# Mutational analysis of an antibody Fv designed against quinol monooxygenase YgiN

The target is the bacterial quinol monooxygenase YgiN: MIRVLIERQFVEGMREELERVVREVIQEAVRAPGYLSGEILRDVEDNNHFVVISNWRSLEHWDAWYASDARRRVMACVEPMLQEPEHITVAEPV

The starting binder is an antibody Fv: VH: QVQLQQSGAELMKPGASVKISCKATGYTFTKYAMAWVKQRPGHGLEWIGEIFIPDGFLNYNEKFKGKATFTADTSSNTAYMQLSSLTSEDSAVYYCAREDPDDSKLDYWGQGTTLTVSS VL: DIQMTQTTSSLSASLGDRVTISCRASQDIGNYLNWYQQKPDGTVKLLIYYASKLQSGVPSRFSGSGSGTDYSLTISNLEQEDIATYFCQQAAGASWTFGGGTKLEIK

Backbone model:
């Protein structure tokens, strides 16, 4: 299995909309084949900096989700709220 | 030759715990997951969950959380399932199966371990 | 959980027949569908994965088809060794589930 770390820096002043949109991305991701579990974390020093950790059965499952129409649809809601492009790290155990 | 060899049949009393072993040979143990499956007459096959051997990541079927506990010993290439607080509902044949996480398949199965919980 | 339904619990056929076993998912599973054979002695073997891919070492008379929610296992030229119970299983969800099984008998 693999672990994916996503860092997102959001614009100020959209807290309720931000939480709704982030939840919708997760709700769609949990339906994707190969999704195992995940959590959303907020930086204690920056209320607009979020870290998403997700666990996937394999890199192939993650790549299929990343390229999916379902992901594109929910990310269209997220992208306008980002100050900069999200940073994605895909990691495997050592 | 991939082989999964399970421990022998168990006869247990209600309230006890049992640990079933699954020894793997013929492949790199740490490159796969191990799944566990329950079969009762009239209830078909139930997937209990899996352990990803490389990192010890656990994924349980919600129905079996608190009942089943998975562990693995990479020095002996052996996966284990412990069942706690046994009842007559736990009487079944239990299988271990190697999981290929890339292809999402259970490609090799153990011979099964029969558990009987006497009332 | 994703429910898997095999409406036919038992099936009788003659040697040499073509047999089709059906499986239905409660939602689209994206071809993440496997087929297993369980012999009367309890031995379980994977036959088909990802709806239609034949597992190494499985005879080519076994084939899988379907998509979305509806899937099938076909056994062509039925042989005596094919007496078994056949299970479908979805591998799309975080928790995996099996169909109820279809017992195949030779008449």
């Amino acid at each position: 299995m693999i672990r994916v770390l996503i860092e997102r820096q959001f614009v100020e002043g959209m807290r309720e909309e931000l939480e709704r949109v982030v939840r919708e991305v997760i709700q769609e991701a949990v339906r994707a084949p190969g999704y195992l579990s995940g959590e959303i974390l907020r930086d204690v020093e920056d209320n607009n900096h979020f870290v998403v950790i997700s666990n996937w059965r394999s890199l192939e499952h993650w790549d299929a989700w990343y390229a999916s129409d379902a992901r594109r649809r929910v990310m269209a809601c997220v992208e306008p709220m980002l100050q900069e492009p999200e940073h994605i790290t895909v990691a495997e155990p050592v | 030759q991939v082989q999964l060899q399970q421990s022998g049949a168990e006869l247990m009393k209600p309230g006890a715990s049992v640990k079933i072993s699954c020894k793997a040979t013929g492949y790199t143990f740490t490159k796969y997951a191990m799944a566990w499956v329950k079969q009762r007459p009239g209830h078909g096959l139930e997937w209990i969950g899996e352990i990803f051997i490389p990192d010890g990541f656990l994924n349980y079927n919600e129905k079996f959380k608190g009942k089943a506990t998975f562990t693995a010993d990479t020095s002996s290439n052996t996966a284990y399932m412990q069942l706690s607080s046994l009842t007559s509902e736990d009487s079944a044949v239990y299988y271990c199966a190697r999981e290929d996480p890339d292809d999402s398949k259970l490609d090799y199965w153990g011979q099964g371990t029969t558990l009987t919980v006497s009332s | 959980d994703i429910q898997m339904t095999q409406t036919t619990s038992s099936l009788s056929a003659s040697l040499g027949d073509r047999v089709t076993i059906s499986c239905r998912a409660s939602q689209d599973i994206g071809n993440y569908l496997n087929w297993y054979q369980q012999k009367p002695d309890g031995t379980v073997k994977l036959l088909i994965y990802y709806a239609s891919k034949l597992q190494s070492g499985v005879p080519s008379r076994f084939s899988g088809s379907g998509s979305g929610t509806d899937y099938s296992l076909t056994i062509s030229n039925l042989e005596q060794e094919d007496i078994a119970t056949y299970f479908c299983q979805q591998a799309a969800g975080a928790s995996w589930t099996f169909g109820g099984g279809t017992k195949l008998e030779i008449k």

The site centres on target R57, which forms salt bridges with heavy-chain E50 and E99, rests against light-chain W96 and hydrogen-bonds to the backbone of light-chain A94. On one side, a largely nonpolar patch of target M1, L36 and P93 meets heavy-chain F52, D55 and F57 of CDR-H2. On the other, target H61, close to S58 and E60, meets heavy-chain S104 and light-chain Y32.

Residues are numbered sequentially along each chain. All structures and binding changes are computed predictions, not measurements. Each round is compared with the parent sequence, the best design up to that point.

## 1. Heavy-chain P101A and D102K

Following heavy-chain P101A and D102K, predicted affinity increases over the parent sequence. In CDR-H3, A101 only grazes target R57, S58 and H61, as the proline does. K102, however, settles against target E60, which the aspartate hardly reaches. Exchanging a negative charge for a positive one beside a glutamate plausibly explains the gain, although removing the proline may also relax the loop. Both mutations are carried forward.

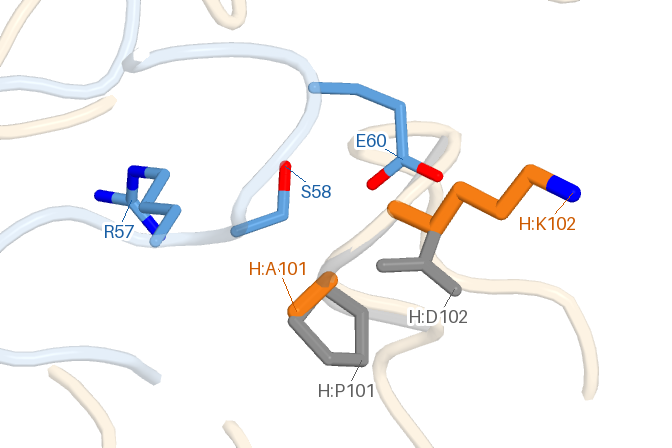
Heavy-chain D102K and P101A, with old side chains in gray, new ones in orange, and target R57, S58 and E60 in blue. Each close-up shows one of several predicted models, with close polar atoms joined by dashes; the text goes by what most predictions agree on, which may be fewer bonds.

## 2. Heavy-chain F57N and A101S

The computed consequence of heavy-chain F57N and A101S is a loss in complex formation. Heavy-chain F57 covers target M1, L36 and N55, whereas the smaller, polar asparagine reaches only M1. S101 remains as peripheral as the alanine, so reduced nonpolar packing is the likelier cause. A new hydrogen bond between the backbones of light-chain A92 and target G34 does not compensate, and the parent sequence stands.

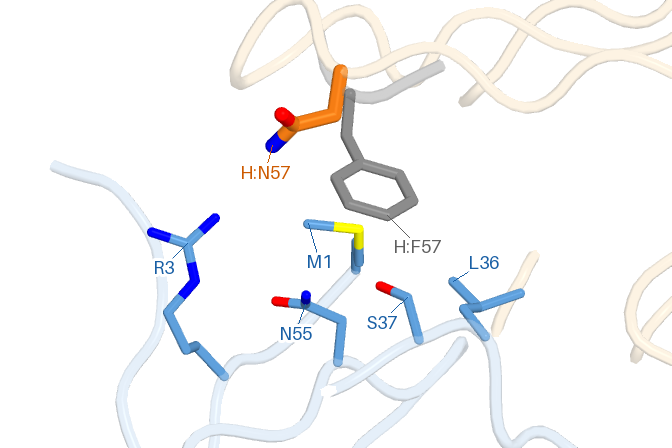
Heavy-chain F57N beside target M1, L36 and N55.

## 3. Heavy-chain D55A and N59K

By the model's reckoning, the heavy-chain D55A and N59K variant is a weaker binder than the parent sequence. Within CDR-H2, A55 preserves contact with target M1 and P93, and K59 hydrogen-bonds to the backbone of target L36, which the asparagine merely brushes. Light-chain A94, however, loses its backbone hydrogen bond to target R57. An added positive charge near that arginine may disturb it, but neither mutation is tested alone. Both are discarded.

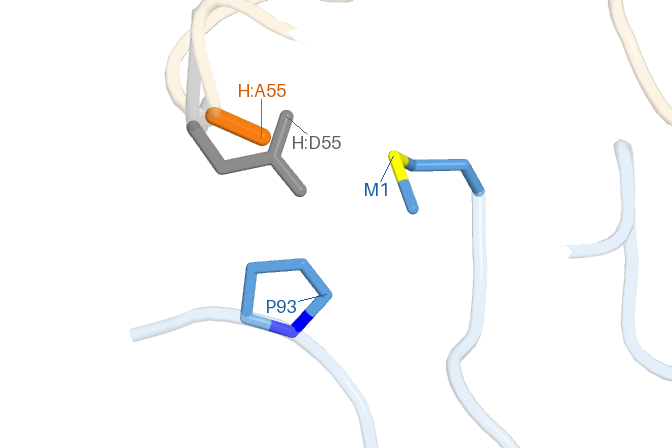
Heavy-chain D55A with target M1 and P93.

## 4. Heavy-chain F57W and E99F

Heavy-chain F57W and E99F are predicted to reduce affinity sharply. The variant cannot be placed reliably on the target, so only the parent's contacts can guide interpretation. Phenylalanine cannot reproduce the salt bridge from E99, in CDR-H3, to target R57, and tryptophan may be too bulky for the space beside target M1, L36 and N55. Neither mutation is kept.

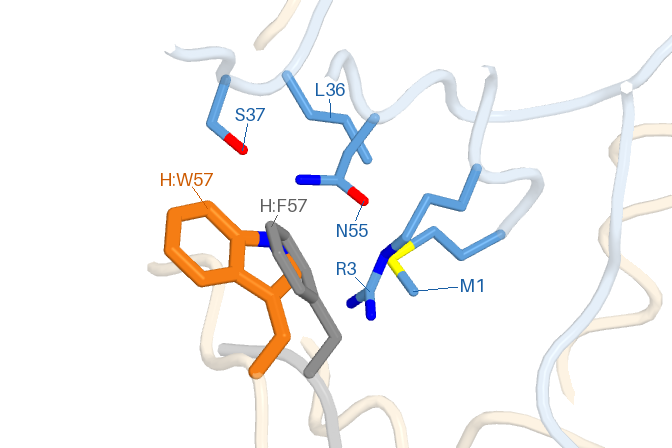
Heavy-chain F57W near target M1, L36 and N55.

## 5. Heavy-chain S104G and light-chain G93E

Per the model, heavy-chain S104G with light-chain G93E probably impairs recognition severely, and no dependable bound structure emerges. Glycine removes the hydroxyl from a CDR-H3 residue that hydrogen-bonds to target H61. Light-chain G93, in CDR-L3, lies at the fringe of target R57, where a glutamate looks electrostatically attractive but may crowd the site or strain the loop. The parent sequence is retained.

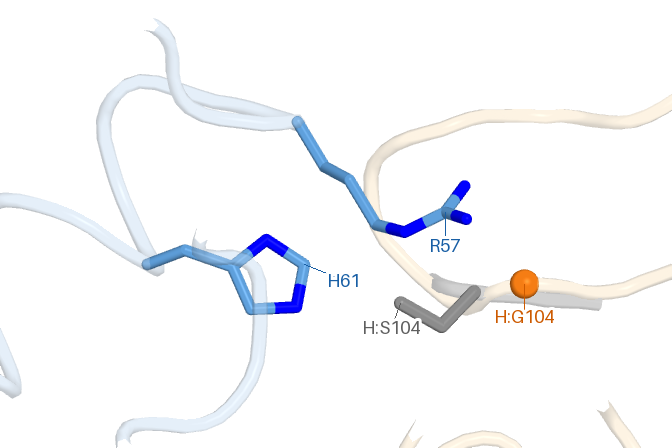
Heavy-chain S104G with target R57 and H61.

## 6. Heavy-chain F52Y and light-chain W96L

The form carrying heavy-chain F52Y and light-chain W96L is expected to grip the target less tightly. Y52 keeps the phenylalanine's contacts with target M1 and L36 and adds a hydrogen bond to target R57, while the light-chain A92 backbone bonds to that of target G34. L96 still touches the arginine, so the contacts alone do not explain the decline. Leucine may simply be a poor substitute for an aromatic face beside a guanidinium group. The pair is dropped.

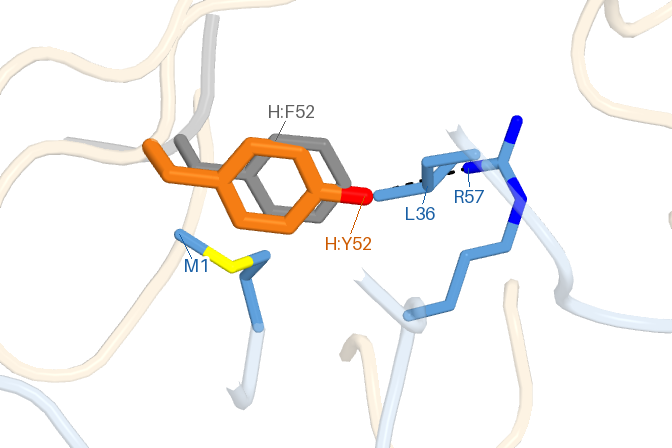
Heavy-chain F52Y among target M1, L36 and R57.

## 7. Heavy-chain D55V and E99D

With heavy-chain D55V and E99D, modelled affinity falls below that of the parent sequence. V55 still lies against target M1 and P93, and D99 retains the salt bridge to target R57, but the light-chain A94 backbone loses its bond to that arginine. The shorter acid may draw the arginine out of position. The same bond disappears in round 3, however, so a nonpolar residue at heavy-chain 55 is also a candidate. Neither mutation is adopted.

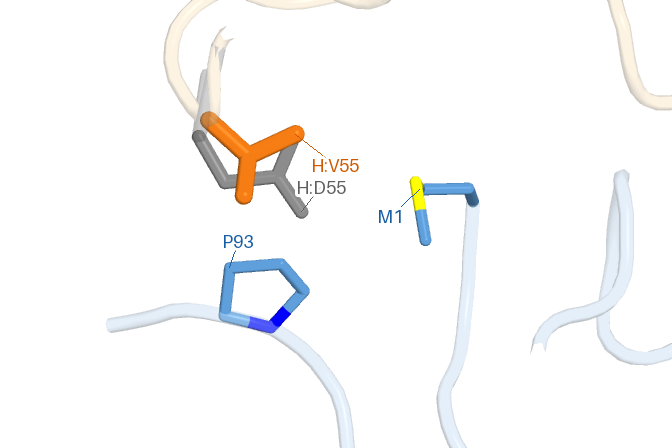
Heavy-chain D55V beside target M1 and P93.

## 8. Heavy-chain K102H and light-chain A92I

For heavy-chain K102H with light-chain A92I, the predicted effect on complex formation is a loss. H102 contacts target S58 and hydrogen-bonds to target E60, but a mostly neutral histidine probably complements that acid less well than lysine. In CDR-L3, I92 presses on target P33, which the alanine only skims, while light-chain Y32 loses contact with target H61. The parent sequence is unchanged.

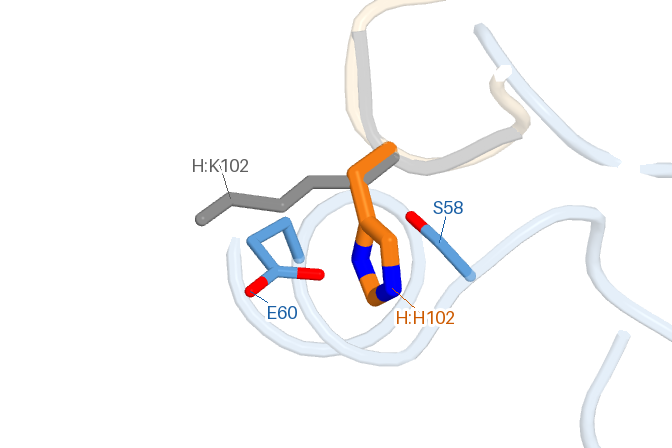
Heavy-chain K102H with target S58 and E60.

## 9. Heavy-chain F52R and S104Y

The model rates the heavy-chain F52R and S104Y variant a far weaker binder than the parent sequence, and its binding geometry is unresolved. Arginine replaces a ring that lies on target M1 and L36, and would bring a like charge close to target R57. Tyrosine may overfill the space where S104 bonds to target H61. Either could be responsible, and both are set aside.

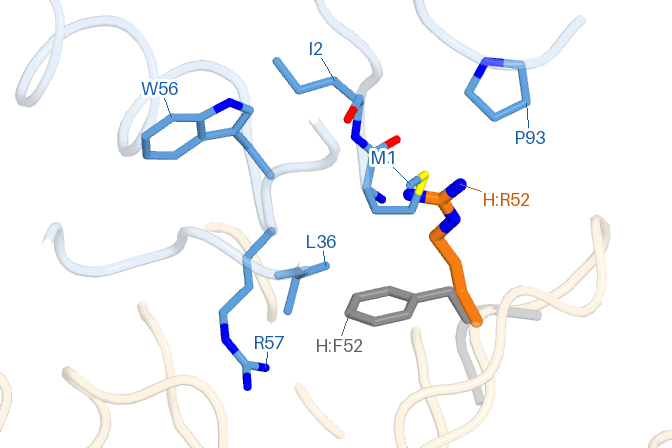
Heavy-chain F52R overlaid on the parent's pose, with target M1, L36, R57 and P93.

## 10. Heavy-chain P54A and light-chain A92V

Heavy-chain P54A and light-chain A92V are predicted to leave affinity about the same. In CDR-H2, P54 has no persistent target contact, and A54 only just reaches target P93. V92 gains packing against target P33 while light-chain Y32 parts from target H61, possibly an even trade. The same exchange occurs in round 8, which hints that heavy-chain K102H contributes to the loss there. Without a gain, the parent sequence stays.

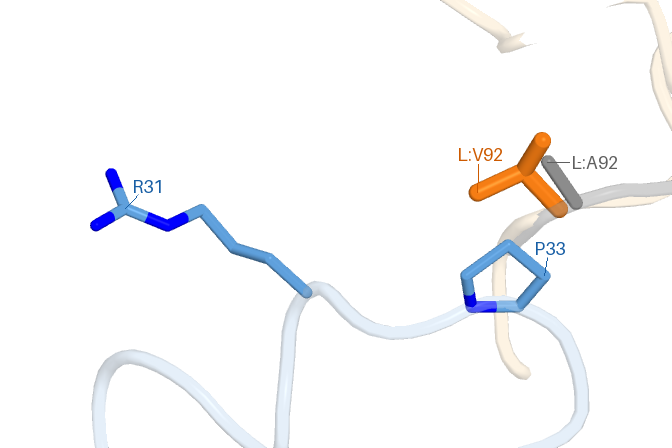
Light-chain A92V near target R31 and P33.

## 11. Heavy-chain A101Y and S104H

According to the model, heavy-chain A101Y and S104H probably weaken recognition greatly. Locally the contacts look richer: Y101 leans on target R57, H104 both bonds to and rests on target H61, and light-chain A94 reaches target L36. Yet heavy-chain K102 separates from target E60, and light-chain Y32 from target H61. The added bulk in CDR-H3 appears to displace contacts more useful than those it creates. Neither mutation is retained.

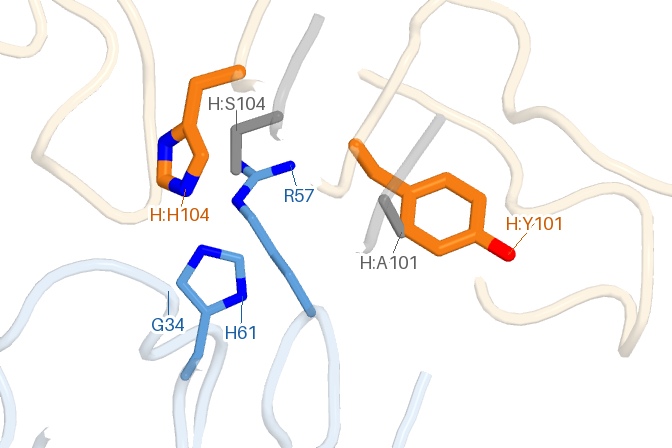
Heavy-chain S104H and A101Y with target G34, R57 and H61.

## 12. Heavy-chain A101E and light-chain Y32E

The binder bearing heavy-chain A101E and light-chain Y32E is predicted to hold the target less tightly. E101 gains a hydrogen bond to the backbone of target M1. In CDR-L1, E32 still touches target P33 but replaces the tyrosine's packing against target H61 with a hydrogen bond. These bonds may not repay the loss of the ring and the cost of desolvating the carboxylates. The parent sequence stands.

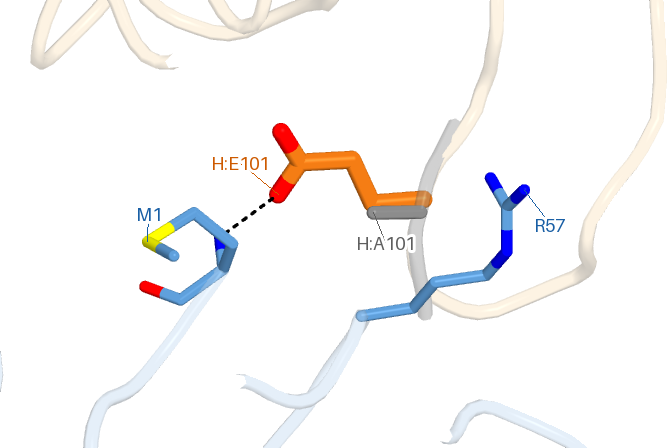
Heavy-chain A101E beside target M1 and R57.

## 13. Heavy-chain F57D and light-chain G93Q

Computed affinity drops steeply after heavy-chain F57D and light-chain G93Q, and the complex cannot be modelled with confidence. Aspartate is poorly suited to replace a ring covering target M1, L36 and N55, in keeping with round 2. Glutamine, like the glutamate of round 5, puts a side chain where light-chain G93 borders target R57. The effects cannot be separated, and both mutations are discarded.

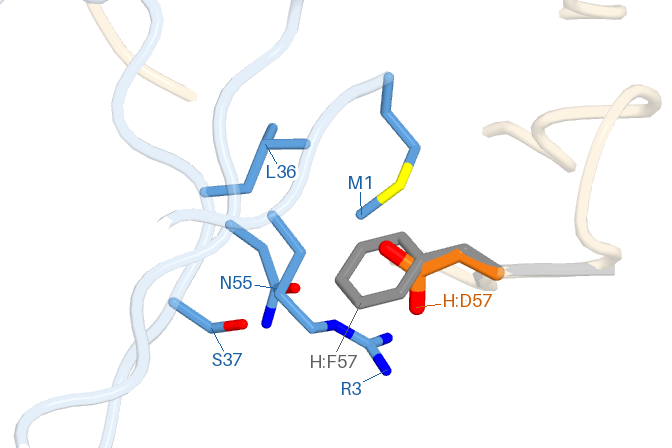
Heavy-chain F57D overlaid on the parent's pose, with target M1, L36 and N55.

## 14. Heavy-chain N59Y and K102E

Heavy-chain N59Y and K102E bring a predicted loss in complex formation. Y59 makes fuller contact with target L36 than the asparagine does, but E102 places a negative charge against target E60. The likely repulsion agrees with rounds 1 and 8, where the designs with lysine also fare better. The pair is not carried forward.

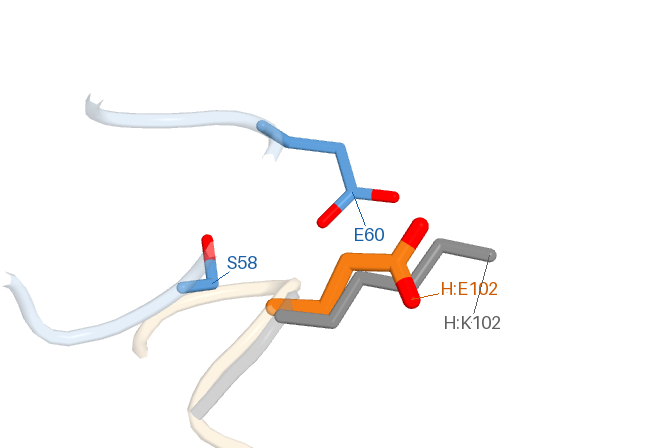
Heavy-chain K102E with target S58 and E60.

## 15. Heavy-chain E50Q and E99W

As modelled, the heavy-chain E50Q and E99W variant is a much weaker binder than the parent sequence, with no trustworthy placement on the target. The mutations remove the acids in CDR-H2 and CDR-H3 that pair with target R57. Glutamine keeps the shape without the charge, and tryptophan adds considerable bulk, presumably leaving the arginine without a countercharge. Both glutamates are retained.

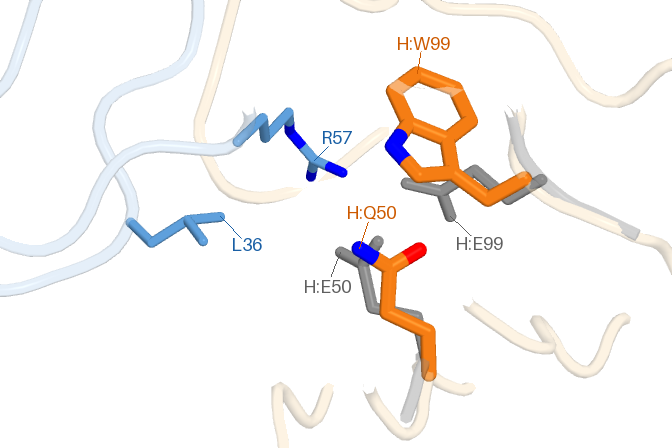
Heavy-chain E50Q and E99W overlaid on the parent's pose, with target L36 and R57.

## 16. Heavy-chain D55S and D103E

Heavy-chain D55S and D103E are predicted to enhance affinity over the parent sequence. S55 keeps the aspartate's contact with target P93 but gives up target M1, and neither acid at heavy-chain 103, in CDR-H3, touches the target consistently. The contacts do not explain the gain. Serine may help by shedding charge beside a nonpolar patch while staying polar, unlike alanine and valine, or E103 may act through loop conformation. Both mutations are kept.

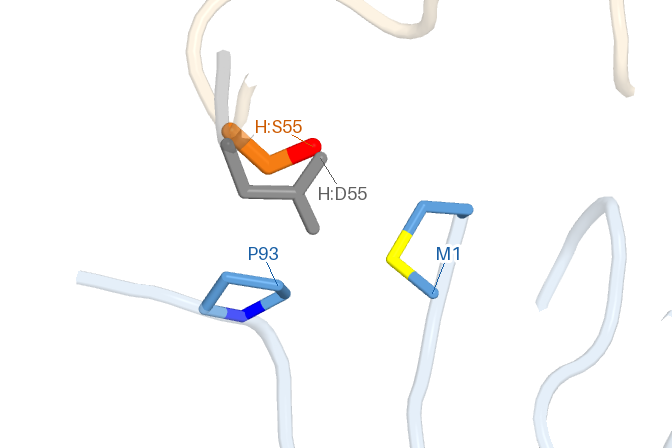
Heavy-chain D55S beside target M1 and P93.

## The final design and the preferences of the site

The best design combines heavy-chain D55S, P101A, D102K and D103E: VH: QVQLQQSGAELMKPGASVKISCKATGYTFTKYAMAWVKQRPGHGLEWIGEIFIPSGFLNYNEKFKGKATFTADTSSNTAYMQLSSLTSEDSAVYYCAREDAKESKLDYWGQGTTLTVSS VL: DIQMTQTTSSLSASLGDRVTISCRASQDIGNYLNWYQQKPDGTVKLLIYYASKLQSGVPSRFSGSGSGTDYSLTISNLEQEDIATYFCQQAAGASWTFGGGTKLEIK

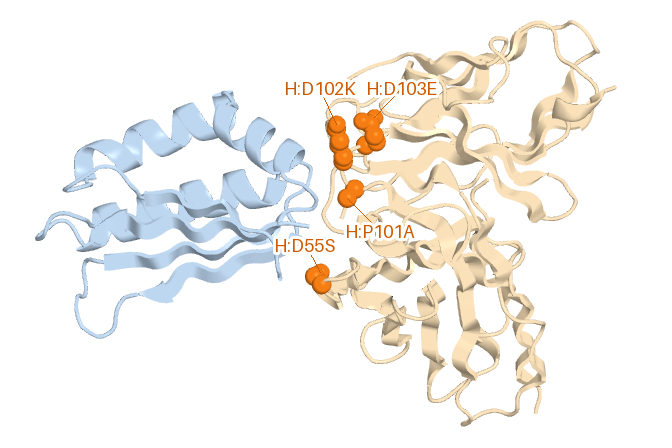
The final complex, with the target in pale blue, the binder in pale orange and side chains that differ from the start as orange spheres.

This design is predicted to bind far better than the starting Fv, and its interface is modelled with moderate confidence. Because every round pairs mutations, preferences at individual positions remain inferences.

The predictions favor surrounding target R57 with glutamates at heavy-chain 50 and 99, tryptophan at light-chain 96 and the backbone of light-chain A94, with glycine retained at light-chain 93. Target M1 and L36 are best served by phenylalanines at heavy-chain 52 and 57, and target P93 by a small, neutral, polar residue at heavy-chain 55. On the other flank, the favored arrangement is lysine at heavy-chain 102 against target E60, alanine at heavy-chain 101, and heavy-chain S104 with light-chain Y32 against target H61.

The predictions argue against removing the acids around target R57, placing charges on the nonpolar patch, facing target E60 with another acid, or crowding heavy-chain 101 and 104 with rings. They also disfavor new hydrogen bonds obtained at the expense of existing aromatic packing or charge complementarity.